Designing a nanobody against an ANR family transcriptional regulator

Target, an ANR family transcriptional regulator: MRQKFLAFDRACETAAEAERTRLFFKAAQYWRTGYHLAPCKSDADWCFARADYCFKAAIDTGAIKVKKQE

Starting nanobody (both chains numbered sequentially): QVQLQESGGGLVQPGGSLRLSCAASGFTFSRDIMYWVRQAPEKGLEWVSTILDDGSKTYYKDSVKGRFTVSRDNAKNTLYLQMNSLKPEDAAQYYCAKLVDPEDLDDDDDDDPFYRGQGTQVTVSS

Predicted complex (target, then binder):
């Protein structure tokens, strides 16, 4: 239990730092990790909402080039 | 290796319907959030829909709400997008997508941080 809380806190801290620096895909990835590690439903819901926002923000800003599948 | 393969696109008239499929392999599909995104010619990538790993919640871009329905069958590792009342502005290459796991990202990588397939073309013409 304590290790899961520590992993959850680390994921959320990494996500928040990435979001503050506008690395929105990275932020979305770590918020998704937080979603899966969350100790309760309210934490999971919060992490999902941030992940969803960050994914949309990453798409909207065009910060990531669309790669062709070869 | 993560593989995503979209299918089900085609040519339809305005008001028509299509059902897209996305076959997934190389990862635990039932434990991942999935997205539909699309790209029209000479336009940027656009988010369309999100579905939670267990399928319990779905989210849609405002312009497709009420017309599109995302679903998944975790037993078959397949993601779906039912598209009804299609409009010319829906014409695009459609991709299913999942985020790259954080441990698989390069620190200096400015490339696409999500997996997607080759896409499937949806064309809407009168």
């Amino acid at each position: 239990m304590r290790q899961k809380f520590l992993a959850f806190d680390r994921a959320c801290e990494t996500a928040a730092e990435a979001e503050r620096t506008r690395l929105f895909f990275k932020a979305a990835q770590y918020w998704r990790t937080g979603y899966h590690l969350a100790p309760c439903k309210s934490d999971a819901d919060w992490c999902f909402a941030r992940a969803d926002y960050c994914f949309k923000a990453a798409i909207d800003t065009g910060a990531i080039k669309v790669k062709k599948q070869e | 290796q993560v593989q995503l393969q979209e299918s089900g696109g085609g040519l339809v008239q305005p008001g028509g319907s299509l059902r897209l499929s996305c076959a997934a392999s190389g990862f635990t599909f039932s434990r991942d959030i999935m997205y539909w995104v699309r790209q029209a010619p000479e336009k940027g990538l656009e988010w369309v829909s999100t579905i939670l790993d267990d399928g319990s919640k779905t989210y849609y871009k405002d312009s497709v709400k009420g017309r599109f329905t995302v679903s998944r069958d975790n037993a078959k590792n397949t993601l779906y997008l039912q598209m009804n009342s299609l409009k010319p502005e829906d014409a695009a290459q459609y991709y299913c997508a999942k985020l790259v796991d954080p441990e698989d990202l390069d620190d200096d990588d400015d490339d696409d941080p999500f997996y997607r397939g080759q896409g499937t073309q949806v064309t809407v013409s009168s």

All structures and binding outcomes here are computed predictions, not measurements.

1. Problem: Are the nanobody replacements Asp32Gln, Thr50Asn, Val100Tyr and Leu105Tyr likely to hurt the interaction? Solution: Yes, predicted binding worsens, and the starting sequence remains the working design. Originally, binder Asp32 forms a salt bridge with target Arg32, binder Thr50 hydrogen-bonds to target Asp52, and binder Val100 and Leu105 meet target Gln29. Lost charge or added bulk may be responsible, but the variant cannot be placed reliably and no replacement is tested alone.

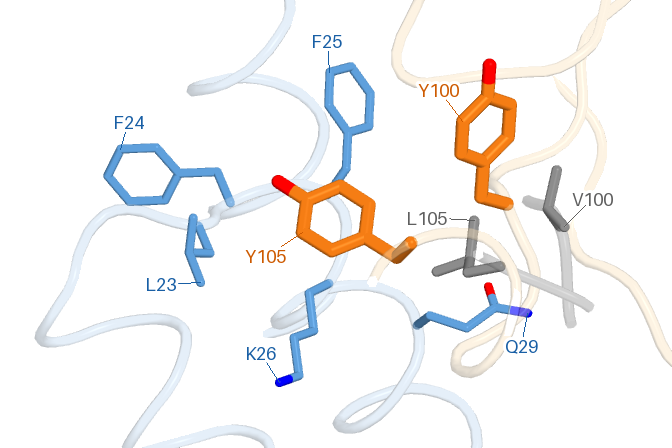
Leu105Tyr and Val100Tyr near target Phe25, Lys26 and Gln29, with old side chains gray, new ones orange and target residues blue. These views use one predicted model apiece and draw its polar contacts as dashes; some don't hold up in repeat predictions, and the text doesn't count them.

2. Problem: Is the combination of Leu52Met, Asp112Trp, Pro113Tyr and Phe114Tyr a gain, a loss or neutral for binding? Solution: Neutral in the model, so it is set aside. Binder Met52 adds contact with target Tyr35, Trp112 trades target Ile64 for Leu23, Phe25 and Ala63, and Tyr114 pairs backbones with target Lys65 and Lys67. Binder Val100 loses its hydrogen bond to target Gln29, which may offset these additions.

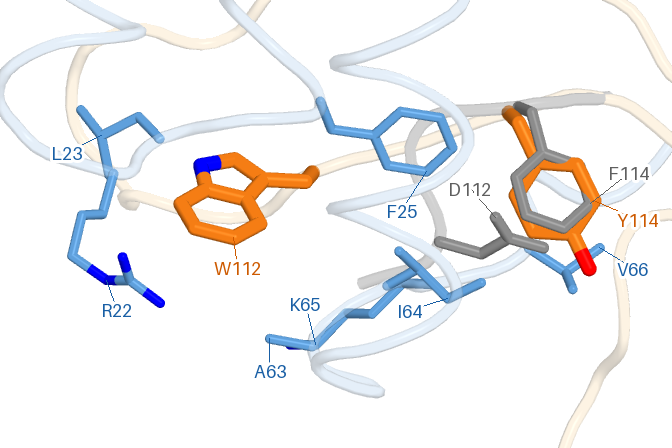
Asp112Trp and Phe114Tyr near target Leu23, Phe25 and Lys65, with the old binder overlaid on the new pose.

3. Problem: Could Pro113Asn weaken the interaction? Solution: Unlikely; predicted binding stays similar, and the working design stands. This CDR3 position exchanges a backbone hydrogen bond to target Gln29 for bonds to the backbone of target Lys65. Unlike proline, asparagine can donate hydrogen bonds, but the trade appears even.

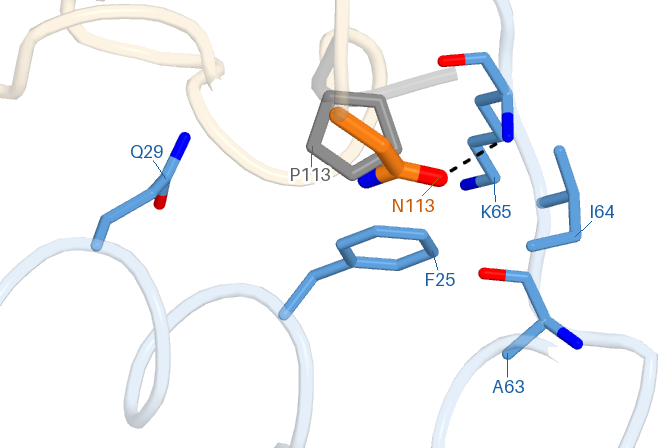
Pro113Asn beside target Phe25, Gln29, Ile64 and Lys65.

4. Problem: Does Asp111Gln improve complementarity at the interface? Solution: No, modelled binding is about the same, and aspartate stays. Binder Asp111 rests against target Lys67, whereas glutamine finds no lasting partner, suggesting that this contact contributes little.

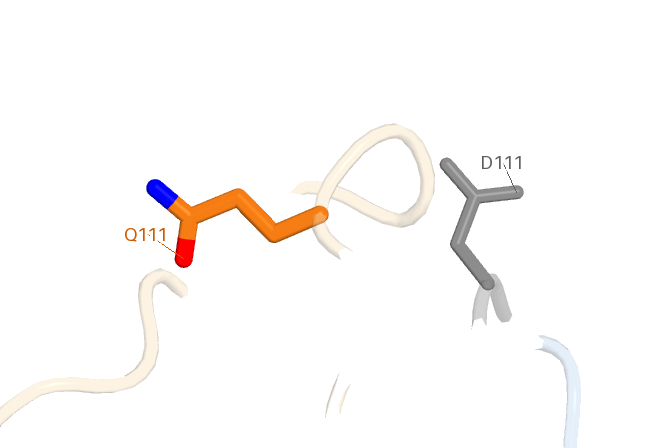
Asp111Gln, with the old binder overlaid on the new pose and no target residue near enough to draw.

5. Problem: Are Arg31Leu, Pro102Ala, Leu105Asp and Phe114Pro together deleterious to binding? Solution: No, they are predicted to be neutral and are not kept. The nanobody shifts, losing the backbone hydrogen bond from its position 31 to target His36 and the salt bridge from its Asp32 to target Arg32. Binder Asp105 pairs with target Lys26, perhaps compensating, while position 114 moves from target Phe25 to Val66.

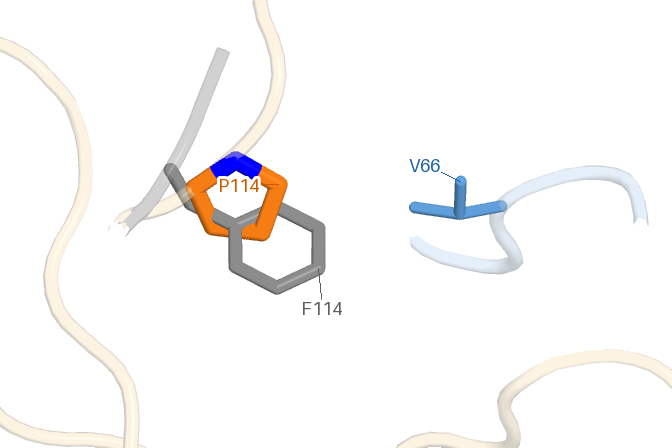
Phe114Pro near target Val66, with the old binder overlaid on the new pose.

6. Problem: Is Leu52Arg likely to hurt the interaction? Solution: No, it is predicted to help greatly, and it enters the working design. In CDR2, leucine contacts only target Phe48. Arginine keeps that contact, lies against and hydrogen-bonds to target Tyr35, and forms a salt bridge with target Asp45. Its long stem and positive tip seem well suited to aromatic rings beside an acid. Binder Lys57 also escapes a close approach to the like-charged target Lys41.

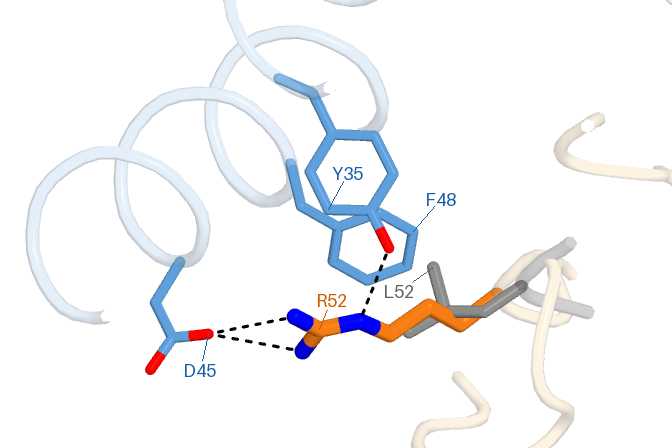
Leu52Arg with target Tyr35, Asp45 and Phe48.

7. Problem: Do Val100Ile, Pro102Glu, Leu105Ala and Phe114Leu amount to a gain, a loss or neither? Solution: Neither, by prediction, so none is retained. Binder Glu102 adds a salt bridge to target Arg32 and a hydrogen bond to target Thr33, while Ile100 preserves valine's backbone bonds. Binder position 114 exchanges target Phe25 and Ile64 for Phe55, Val66 and Lys67. Benefits and costs may cancel.

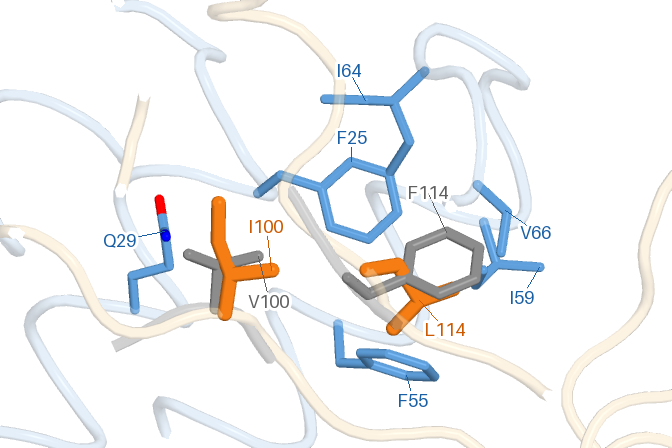
Phe114Leu and Val100Ile near target Phe25, Gln29, Phe55 and Val66.

8. Problem: Could the binder replacements Arg31Ser, Tyr35Trp, Leu99Phe and Val100Gln weaken the interaction? Solution: Yes, they are expected to, and they are dropped. Binder Ser31 and Trp35 preserve contacts with target His36 and Phe55, respectively. However, binder position 99 loses its backbone hydrogen bond to target Arg32, and position 100 loses those to target Gln29 and Arg32. CDR3 may sit less well, though this round isolates no cause.

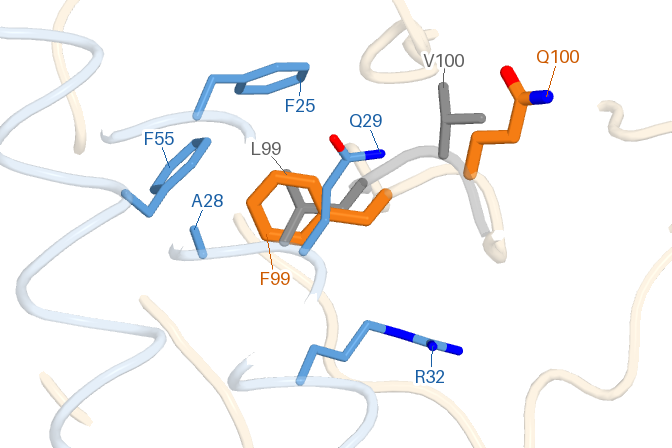
Leu99Phe and Val100Gln among target Phe25, Gln29, Arg32 and Phe55.

9. Problem: Do Thr50Gln, Lys98Gly, Val100Gln and Asp112Trp improve complementarity? Solution: No, computed binding is far worse, and the working design stands. Glycine removes a positive charge near target Arg32, but the set also alters binder Thr50, which hydrogen-bonds to target Asp52, and binder Val100, which bonds to target Gln29 and Arg32. Without a trustworthy model of the new complex, the cause remains open.

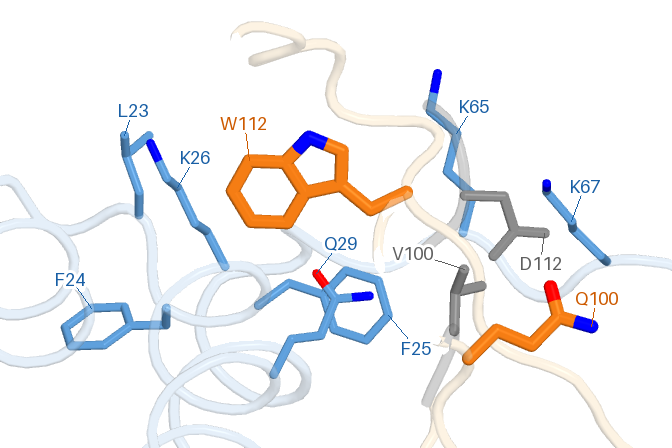
Asp112Trp and Val100Gln near target Phe25, Gln29, Lys65 and Lys67.

10. Problem: Is Leu99Phe alone deleterious to binding? Solution: Yes, strongly so in the prediction, and leucine stays. Binder Leu99 nestles among target Phe25, Ala28, Gln29, Arg32 and Phe55. Phenylalanine touches the same residues but loses the backbone hydrogen bond to target Arg32, plausibly because its larger ring displaces the loop.

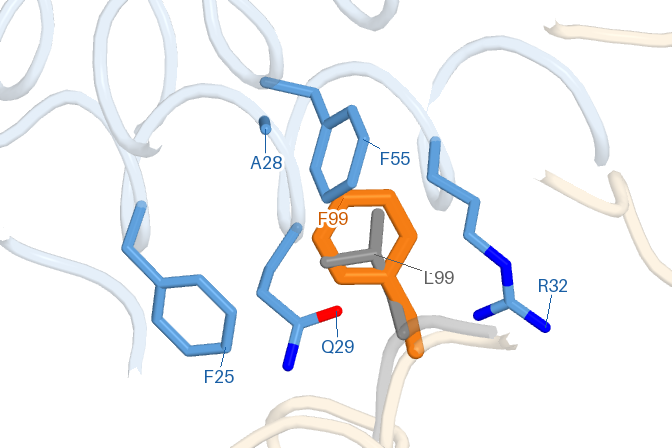
Leu99Phe among target Phe25, Ala28, Gln29, Arg32 and Phe55.

11. Problem: Is Leu105Tyr likely to hurt the interaction? Solution: No, predicted binding stays about level, and the replacement is not adopted. Both side chains only graze target Gln29, so the added ring seems to have little to engage.

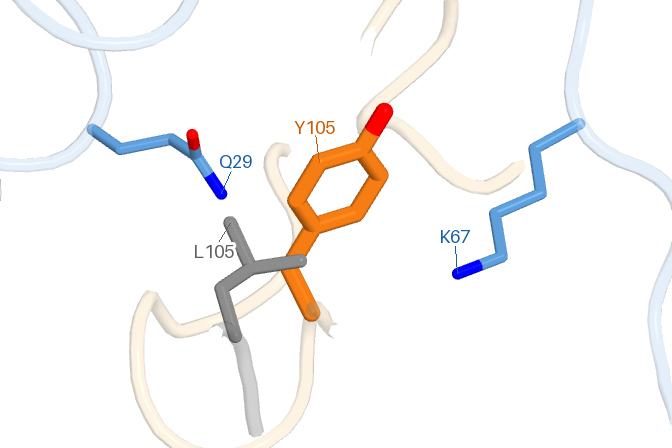
Leu105Tyr near target Gln29 and Lys67.

12. Problem: Is the variant with Arg52Leu, Asp53Thr, Pro102Leu and Asp110Tyr a gain, a loss or neutral? Solution: A large predicted loss, so it is discarded. Binder Thr53 and Leu102 retain their predecessors' contacts, and Tyr110 reaches target Lys26. Binder position 52 gives up its salt bridge to target Asp45 and hydrogen bond to target Tyr35. Binder Lys57 takes over the bridge but again approaches target Lys41. Given round 6, losing arginine is the likeliest cause.

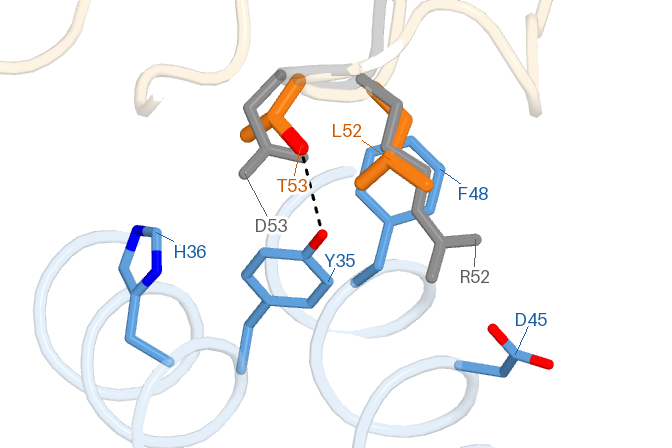
Arg52Leu and Asp53Thr with target Tyr35, His36, Asp45 and Phe48.

13. Problem: Could Pro102Glu, Asp106Gly, Asp112Gly and Pro113Ser weaken the interaction? Solution: Unlikely; they are predicted to strengthen it, and all join the working design. Binder Glu102 keeps proline's contacts and adds a salt bridge to target Arg32 and a hydrogen bond to target Thr33. Binder position 113 moves from target Phe25 to Lys65. The glycines make little or no contact but may let the loop settle, as binder Asp111 now pairs backbones with target Lys26. Glu102 makes the same bonds in round 7 without a net gain, so credit belongs to the set.

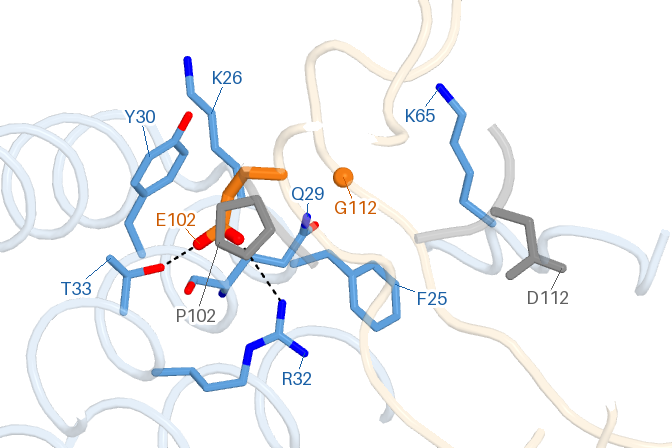
Pro102Glu and Asp112Gly near target Lys26, Gln29, Arg32 and Thr33.

14. Problem: Does Leu99Phe improve complementarity in this altered loop? Solution: No, modelled binding worsens, and leucine is retained. The ring adds packing against target Phe25 and Arg32, but binder positions 99 and 100 both lose backbone hydrogen bonds to that arginine. Extra bulk again appears to unseat the backbone.

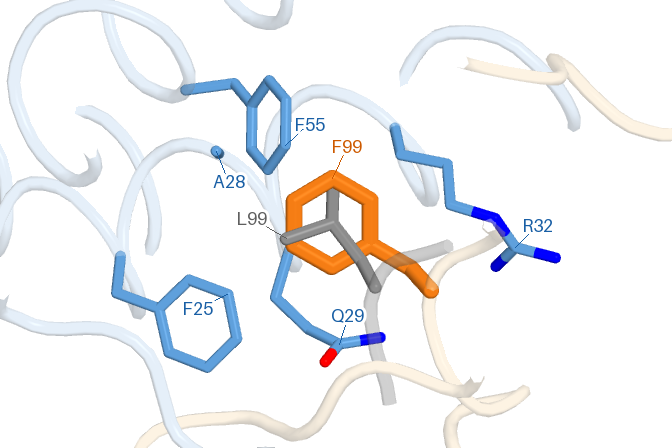
Leu99Phe beside target Phe25, Ala28, Gln29, Arg32 and Phe55.

15. Problem: Is Leu105Asp deleterious to binding? Solution: No, it is computed to be neutral and is left out. Aspartate hydrogen-bonds to target Gln29, which leucine only brushes. Meanwhile, binder Asp111 and Ser113 lose backbone bonds to target Lys26 and Gln29, respectively, possibly cancelling the benefit.

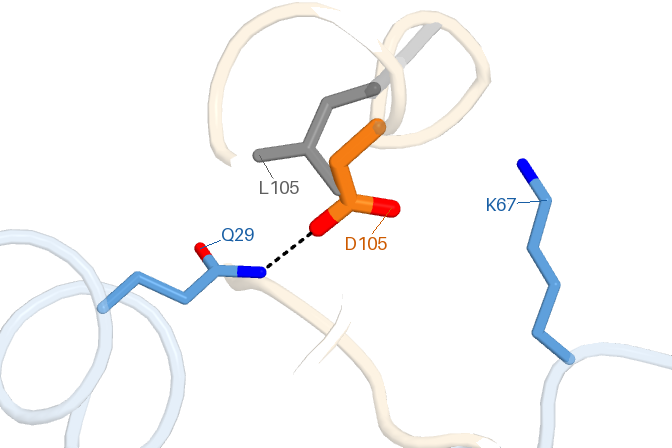
Leu105Asp near target Gln29 and Lys67.

16. Problem: Is Asp111Glu likely to hurt the interaction? Solution: No, predicted binding is much the same, and the working design is unchanged. The longer acid keeps the backbone bond to target Lys26 and swaps a salt bridge with target Lys65 for contact with target Leu23, apparently an even exchange.

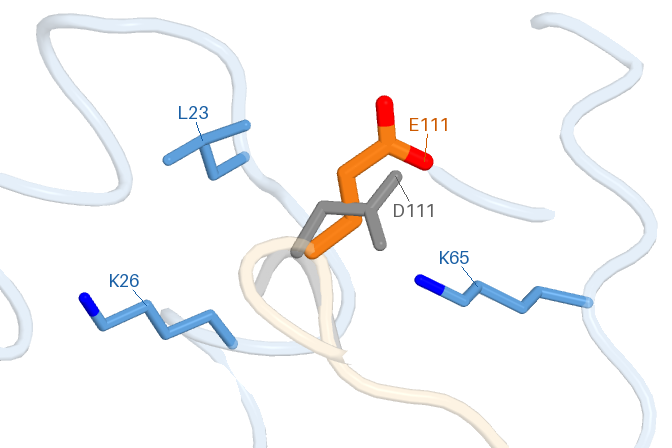
Asp111Glu with target Leu23, Lys26 and Lys65.

The best design overall comes from round 13 and carries Leu52Arg, Pro102Glu, Asp106Gly, Asp112Gly and Pro113Ser. It is predicted to bind far better than the start, with moderate confidence in the modelled interface.

Final nanobody: QVQLQESGGGLVQPGGSLRLSCAASGFTFSRDIMYWVRQAPEKGLEWVSTIRDDGSKTYYKDSVKGRFTVSRDNAKNTLYLQMNSLKPEDAAQYYCAKLVDEEDLGDDDDDGSFYRGQGTQVTVSS

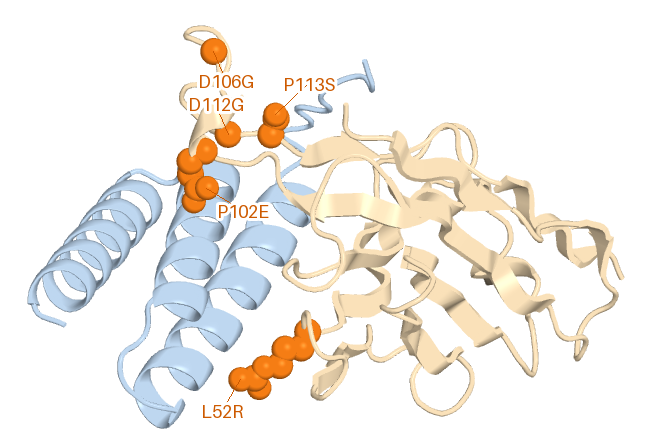
The whole final complex, with the target pale blue, the binder pale orange and side chains that differ from the start as orange spheres.

The predictions most clearly favor arginine at binder position 52, spanning target Tyr35, Phe48 and Asp45, and leucine at 99, with the backbone at 99 and 100 bonded to the target helix carrying Gln29 and Arg32. They also favor binder Glu102 in combination with small residues at 106, 112 and 113. In the favored model, binder acids at 32, 101 and 102 surround target Arg32, while binder Tyr35, Val37, Leu45, Trp47 and Phe114 cover the hydrophobic patch around target Phe55 and Ile59, although none of these is tested alone.

The predictions argue against phenylalanine at binder position 99 and a return to leucine at 52. More tentatively, they favor keeping binder Thr50 and a branched aliphatic residue at 100, since the other choices there appear only in sets that fare worse. The single replacements tried at binder positions 105 and 111 make little predicted difference.